Reading mutations in a nanobody designed against YceD

The target is the large ribosomal RNA subunit accumulation protein YceD from Nitrosomonadaceae, possibly a single domain of it: MAVPLVIDSLDFACNAEVRRGKIAIARFQRLQDYLANNSGELGYAVTGALDANGRPVLRVDIQGVVSLQCQRCLEELEHVLDIHTELLLAQNEQELQSLDEDEFVDCILAQPEMDVLLLIEDEIILALPVSPRHEQDECMPGGGREDGKAIREASPFAALAALKKTH

The starting binder is a 120-residue nanobody, numbered sequentially rather than by an antibody scheme: QVQLQESGGGLVQPGGSLRLSCAASGSNVNFSWMGWYRQDPGKGRELVALILGLGIIYYAGSVKGRFTISRDNAKNTVYLEMSSLKPEDTAVYYCNAGNLPSRTGPEEFWGQGTQVTVSS

The predicted pose of the binder on its target:
Amino acid sequence: MAVPLVIDSLDFACNAEVRRGKIAIARFQRLQDYLANNSGELGYAVTGALDANGRPVLRVDIQGVVSLQCQRCLEELEHVLDIHTELLLAQNEQELQSLDEDEFVDCILAQPEMDVLLLIEDEIILALPVSPRHEQDECMPGGGREDGKAIREASPFAALAALKKTH
Amino acid sequence: QVQLQESGGGLVQPGGSLRLSCAASGSNVNFSWMGWYRQDPGKGRELVALILGLGIIYYAGSVKGRFTISRDNAKNTVYLEMSSLKPEDTAVYYCNAGNLPSRTGPEEFWGQGTQVTVSS
């Protein structure tokens, strides 16, 4: 069992603390439902800070590659994660309610025992495409789709792929 | 602006080795990631290897153990050491890099490509 990654979010932010490391993709339990396979690791950094207005924030950076299933061809799709999010810490439910009314602010409730693994997992899931698909000419096994016309017109690489005849 | 220039492609026998290089030049070359894609006409474009921040290096399953990616930050250059090459590795290899996030979001850049051909 890996050591729990837990922080006191307000203290973490106010003390400008940093937590960084690598996490095996297999450790993200909810993320597994989105993945074609769970091999590899993601890198993360969680940085406590005060924003320009002196408010406590967590800056979350996540980098790596995850394997998703293409919704066009059903093959594996390697999806690059390069997530950089700033989350404002609301100190209580009343402040959270007030901040949620501002459409330009991403916020979460501060917690004395915030689970960093769950925080990172939430940010990953929110960043995933709703319907992951290869770029137009990167899907080869799915020939015969009715909207293939649009694919053939969009990319010079689609023309090159069509010229390969052997096998 | 930013330009990526690949080199090192060529014709090689199965089991052989090649080293690809991609030199970045321009006004802002502090990339968040650098790496390599390849275009196989039978399969489409595939992510081959990528160096990201936070100590993450990615390899496609088909090249693990045979390819090694490395980066020289002083030269703004990424390398792909390819060994035990197979005919299936035949492709145009494209350098790919992206900038650190900004207010306008990340920017992504591509090289022109270099041909690697593996045949007897």

The site lies mainly on target strands, where hydrophobic Val65 and Val80 sit among polar Lys22, Gln63, Glu78 and Asp82. The nanobody meets it with CDR1, CDR2 and some framework residues. Every structure and effect described here comes from a computed model of the complex, not from measurement. Each variant is compared with the baseline, the best design up to that point.

What does Tyr58Asp in CDR2 do? It is predicted to be very harmful. The binder's Tyr58 rests against target Val65 and Glu78 and hydrogen-bonds to the latter, whereas the variant has no reliable placement. Aspartate probably fails to cover the valine and brings like charges together.

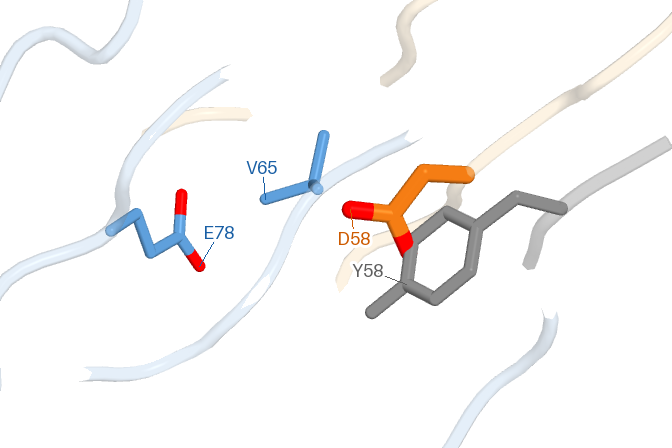
Tyr58Asp beside target Val65 and Glu78, with the old side chain gray, the new one orange and target residues blue. The close-ups each come from a single predicted structure, whose polar contacts are dashed; only those that persist from model to model count as bonds in the text.

How do Leu52Val and Leu54Gln, both in CDR2, fare together? The pair is predicted to destabilize the complex greatly. Leu52 lies against target Gln63 and Gly64, and Leu54 against Gly43, Tyr44 and Asp61 through Gln63. No dependable binding mode remains. Valine shortens one side chain and glutamine makes the other polar, but their effects cannot be separated.

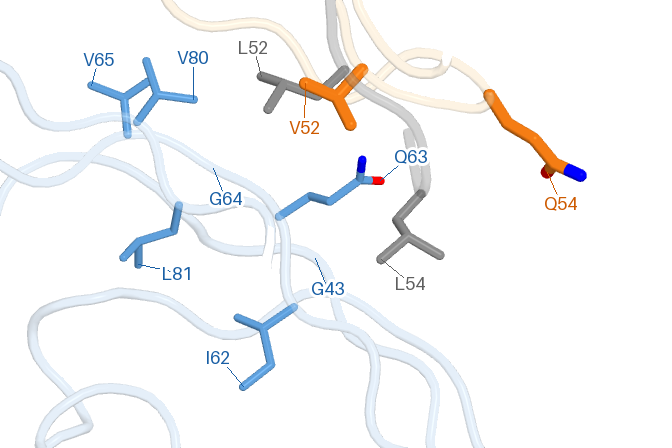
Leu52Val and Leu54Gln laid onto the baseline pose, near target residues including Gly43, Gln63 and Gly64.

What follows from Ile56Trp in CDR2? The prediction is that it is very harmful. Ile56 fits against target Lys22, Glu41, Leu42 and Gly43, and with tryptophan the model cannot dock the binder convincingly. The indole may be too bulky for this spot.

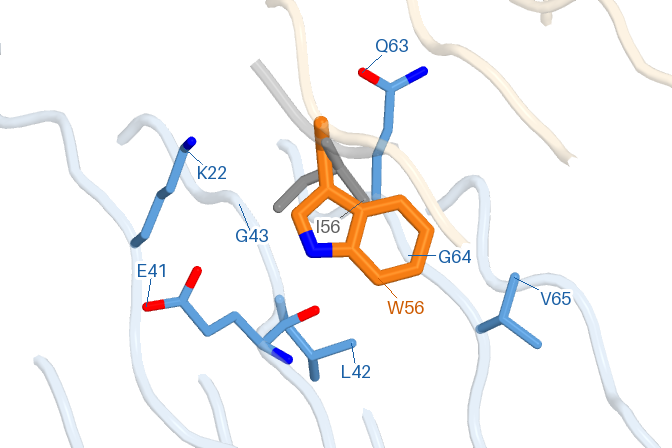
Ile56Trp laid onto the baseline pose, near target Lys22 and Glu41 through Gly43.

What is the effect of Gly53Pro in CDR2? It is predicted to destabilize the complex severely. The backbone of Gly53 hydrogen-bonds to target Gln63, while the variant's position is uncertain. Proline lacks an amide hydrogen and restricts the backbone, either of which could upset this contact.

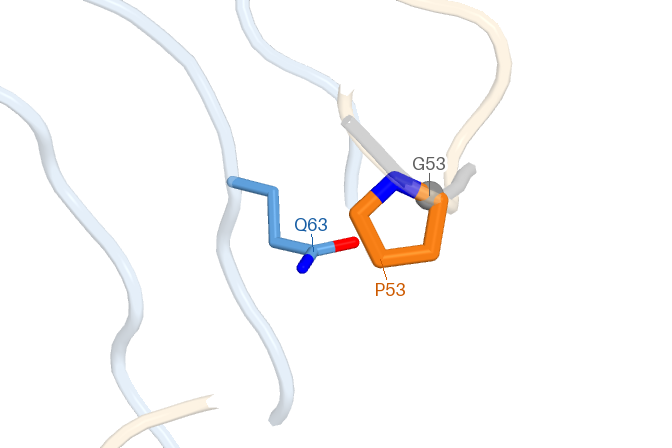
Gly53Pro laid onto the baseline pose, beside target Gln63.

And Gly53Glu? This is predicted to be harmful, though less so than proline. Glu53 keeps the backbone bond to target Gln63, but the binder adopts a different pose. That bond alone evidently does not suffice, and a long, acidic side chain may be awkward here.

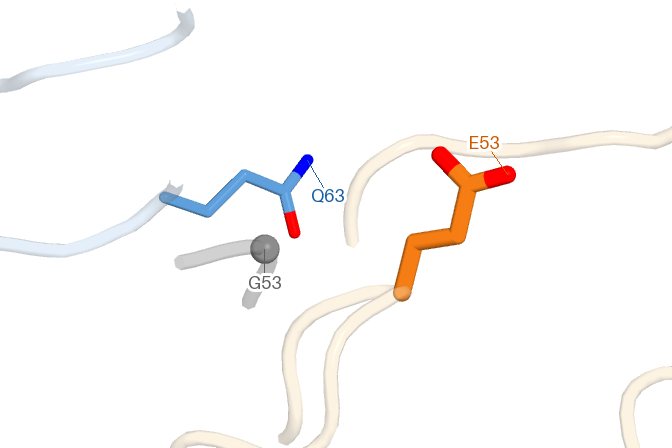
Gly53Glu beside target Gln63, with the old binder laid onto the new pose.

What happens when CDR2 takes both Leu54Ile and Tyr58Arg? The combination is predicted to be highly harmful. Leu54's packing around target Tyr44 and Gln63, and Tyr58's contacts with Val65 and Glu78, give way to an unreliable arrangement. Arginine could in principle pair with Glu78, but it removes the ring, while isoleucine moves a branch nearer the backbone. Either could be responsible.

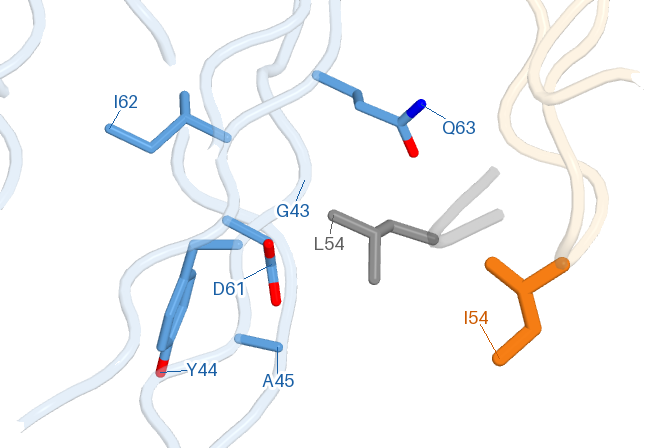
Leu54Ile laid onto the baseline pose, near target Gly43 through Ala45 and Asp61 through Gln63.

How does the CDR2 pair Leu50Tyr and Gly53Leu compare? It is predicted to destabilize the complex sharply. In the baseline, Leu50 touches target Val80 and Gly53 bonds to Gln63, but the variant finds no convincing fit. Both mutations add bulk, so crowding at either position is plausible.

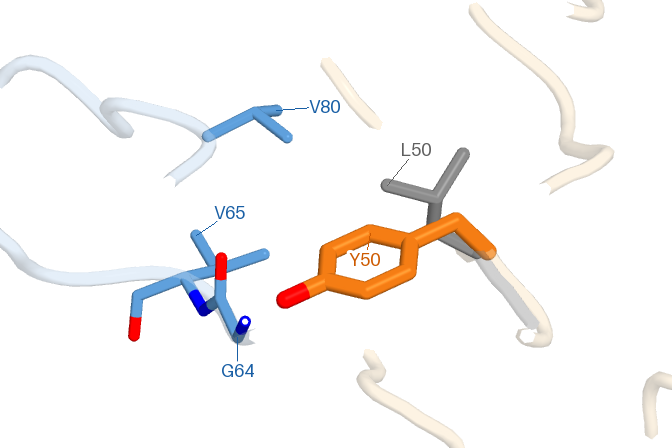
Leu50Tyr laid onto the baseline pose, near target Gly64, Val65 and Val80.

What about Pro101Asn in CDR3? It is predicted to be very harmful. Pro101 only grazes target His84, Asn101 makes no consistent contact, and the binder shifts. So light a contact hardly explains the loss, and proline may instead be shaping the loop.

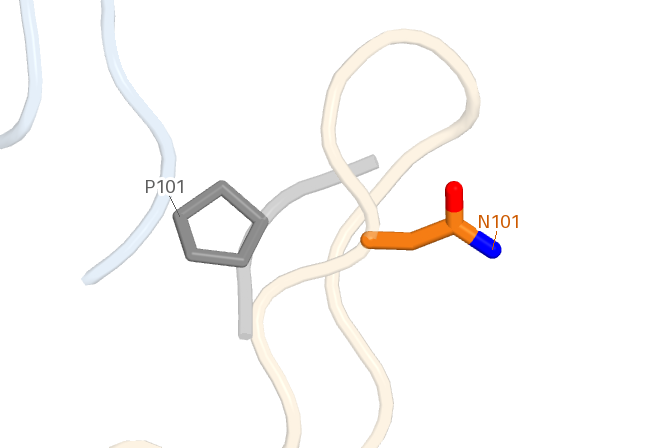
Pro101Asn with the old binder laid onto the new pose, and no target residue close enough to draw.

What does Leu52Tyr do in CDR2? It is predicted to destabilize the complex greatly. Tyrosine retains leucine's contacts with target Gln63 and Gly64, reaches Val65 and Val80, and hydrogen-bonds to the Gly64 backbone. However, the binder moves, Gly53 loses its bond to Gln63, and Leu54 leaves target Gly43 and Ile62. The local gains seem to cost the neighboring residues their fit.

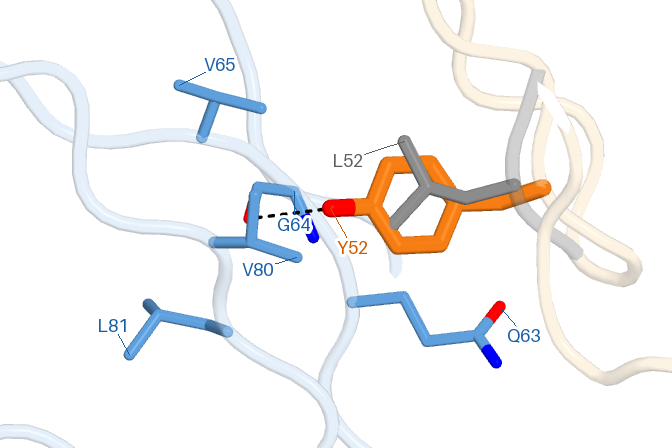
Leu52Tyr beside target Gln63 through Val65, Val80 and Leu81.

How does Pro101Leu in CDR3 turn out? It is predicted to be severely harmful. Proline's faint contact with target His84 is replaced by no trustworthy pose at all. With both polar and hydrophobic replacements faring poorly, proline's backbone constraint is the likelier requirement.

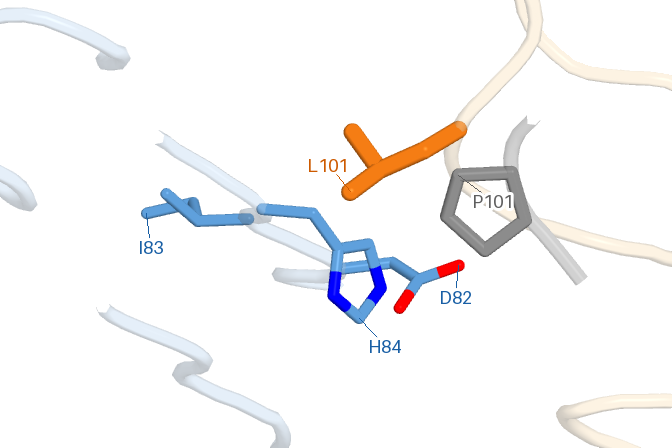
Pro101Leu laid onto the baseline pose, near target Asp82 through His84.

What is the outcome of Tyr58Phe in CDR2? A large destabilization of the complex is predicted. Phenylalanine keeps the ring that meets target Val65 but lacks the hydroxyl for bonding to Glu78, and the binder's placement becomes uncertain. This suggests that the hydrogen bond matters and a ring alone is insufficient.

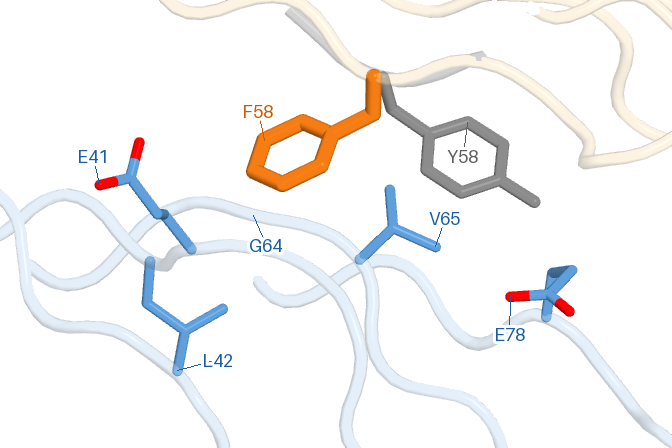
Tyr58Phe laid onto the baseline pose, near target residues including Val65 and Glu78.

What does Gly98Arg in CDR3 do? It is predicted to be helpful, and the variant becomes the baseline. Gly98 has no lasting target contact, whereas Arg98 forms a salt bridge with target Asp82 as the pose adjusts. The gain probably comes from a long, positive side chain reaching that carboxylate.

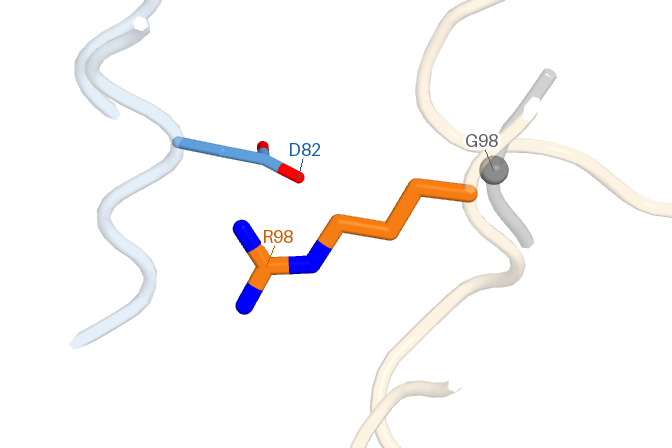
Gly98Arg beside target Asp82.

How does Leu50Val in CDR2 fare on this baseline? It is predicted to be harmful, so leucine stays. Leu50 rests on target Val80, but Val50 merely brushes Val65. Valine appears too short to maintain the hydrophobic contact.

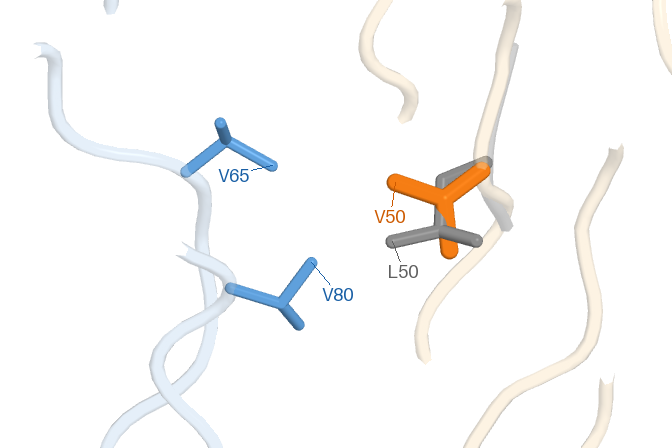
Leu50Val beside target Val65 and Val80.

What follows from Trp33Tyr in CDR1? It is predicted to stabilize the complex and joins Gly98Arg in the baseline. Both rings lie against target Val80 and Asp82, although tyrosine gives up tryptophan's hydrogen bond to Asp82. Elsewhere, the binder's Leu54 gains a backbone bond to Gln63 and its Leu100 meets target His84. The smaller ring may let the loops settle better.

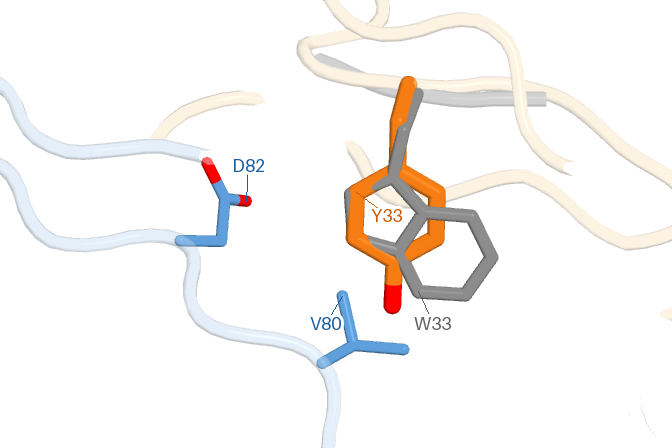
Trp33Tyr beside target Val80 and Asp82.

What do Leu52Phe and Gly53Ser do together in CDR2? The pair is predicted to be helpful, and both are kept. Phe52 extends leucine's packing from target Gln63 and Gly64 to Val65 and Val80. Ser53 preserves the backbone bond to Gln63 and adds a side-chain hydrogen bond to it. The pose shifts, with Leu54 leaving target Ile62 and Leu100 leaving His84. Unlike the Leu52Tyr variant, this one gains a ring while position 53 still holds Gln63, which may explain the contrast. The baselines differ, though, and neither mutation is tested alone.

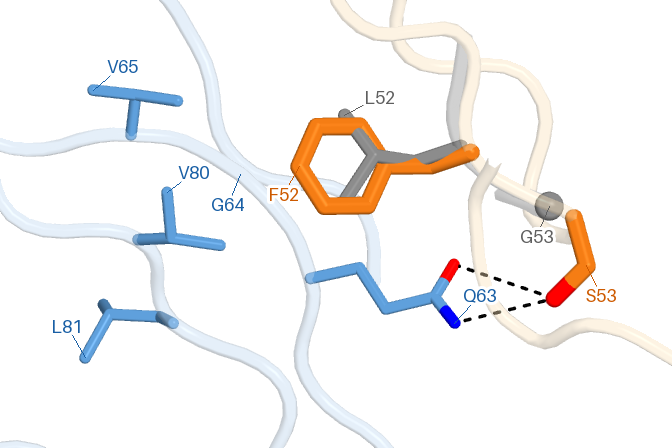
Leu52Phe and Gly53Ser near target Gln63 through Val65, Val80 and Leu81, with the old binder laid onto the new pose.

The best design overall carries Trp33Tyr, Leu52Phe, Gly53Ser and Gly98Arg, and is predicted to form a much more stable complex than the start, with a confidently modelled interface: QVQLQESGGGLVQPGGSLRLSCAASGSNVNFSYMGWYRQDPGKGRELVALIFSLGIIYYAGSVKGRFTISRDNAKNTVYLEMSSLKPEDTAVYYCNARNLPSRTGPEEFWGQGTQVTVSS

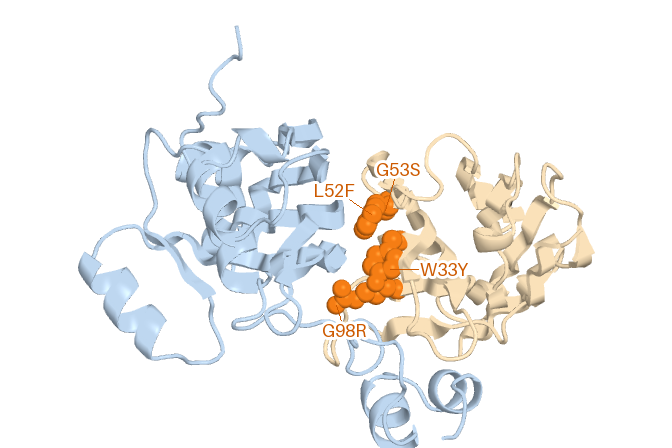
The final complex, with the target pale blue, the binder pale orange and side chains that differ from the start as orange spheres.

For this target, the predictions favor a binder that covers Val65 and Val80 with hydrophobic side chains and supplies partners for the polar residues around them. On the binder, that means leucine at 50, tyrosine at 33 and, as a pair, phenylalanine at 52 with serine at 53, which bonds to target Gln63. Tyrosine at 58 provides both a ring for target Val65 and a hydroxyl for Glu78, while arginine at 98 complements Asp82. Ile56 and Pro101 are best retained, as is Leu54, though it is only ever changed alongside another residue.

The predictions argue against removing the hydroxyl at 58, shortening 50, enlarging 56 to tryptophan, putting tyrosine at 52, placing proline or glutamate at 53, and replacing the proline at 101. New contacts appear most useful when they leave the CDR2 backbone bonded to target Gln63.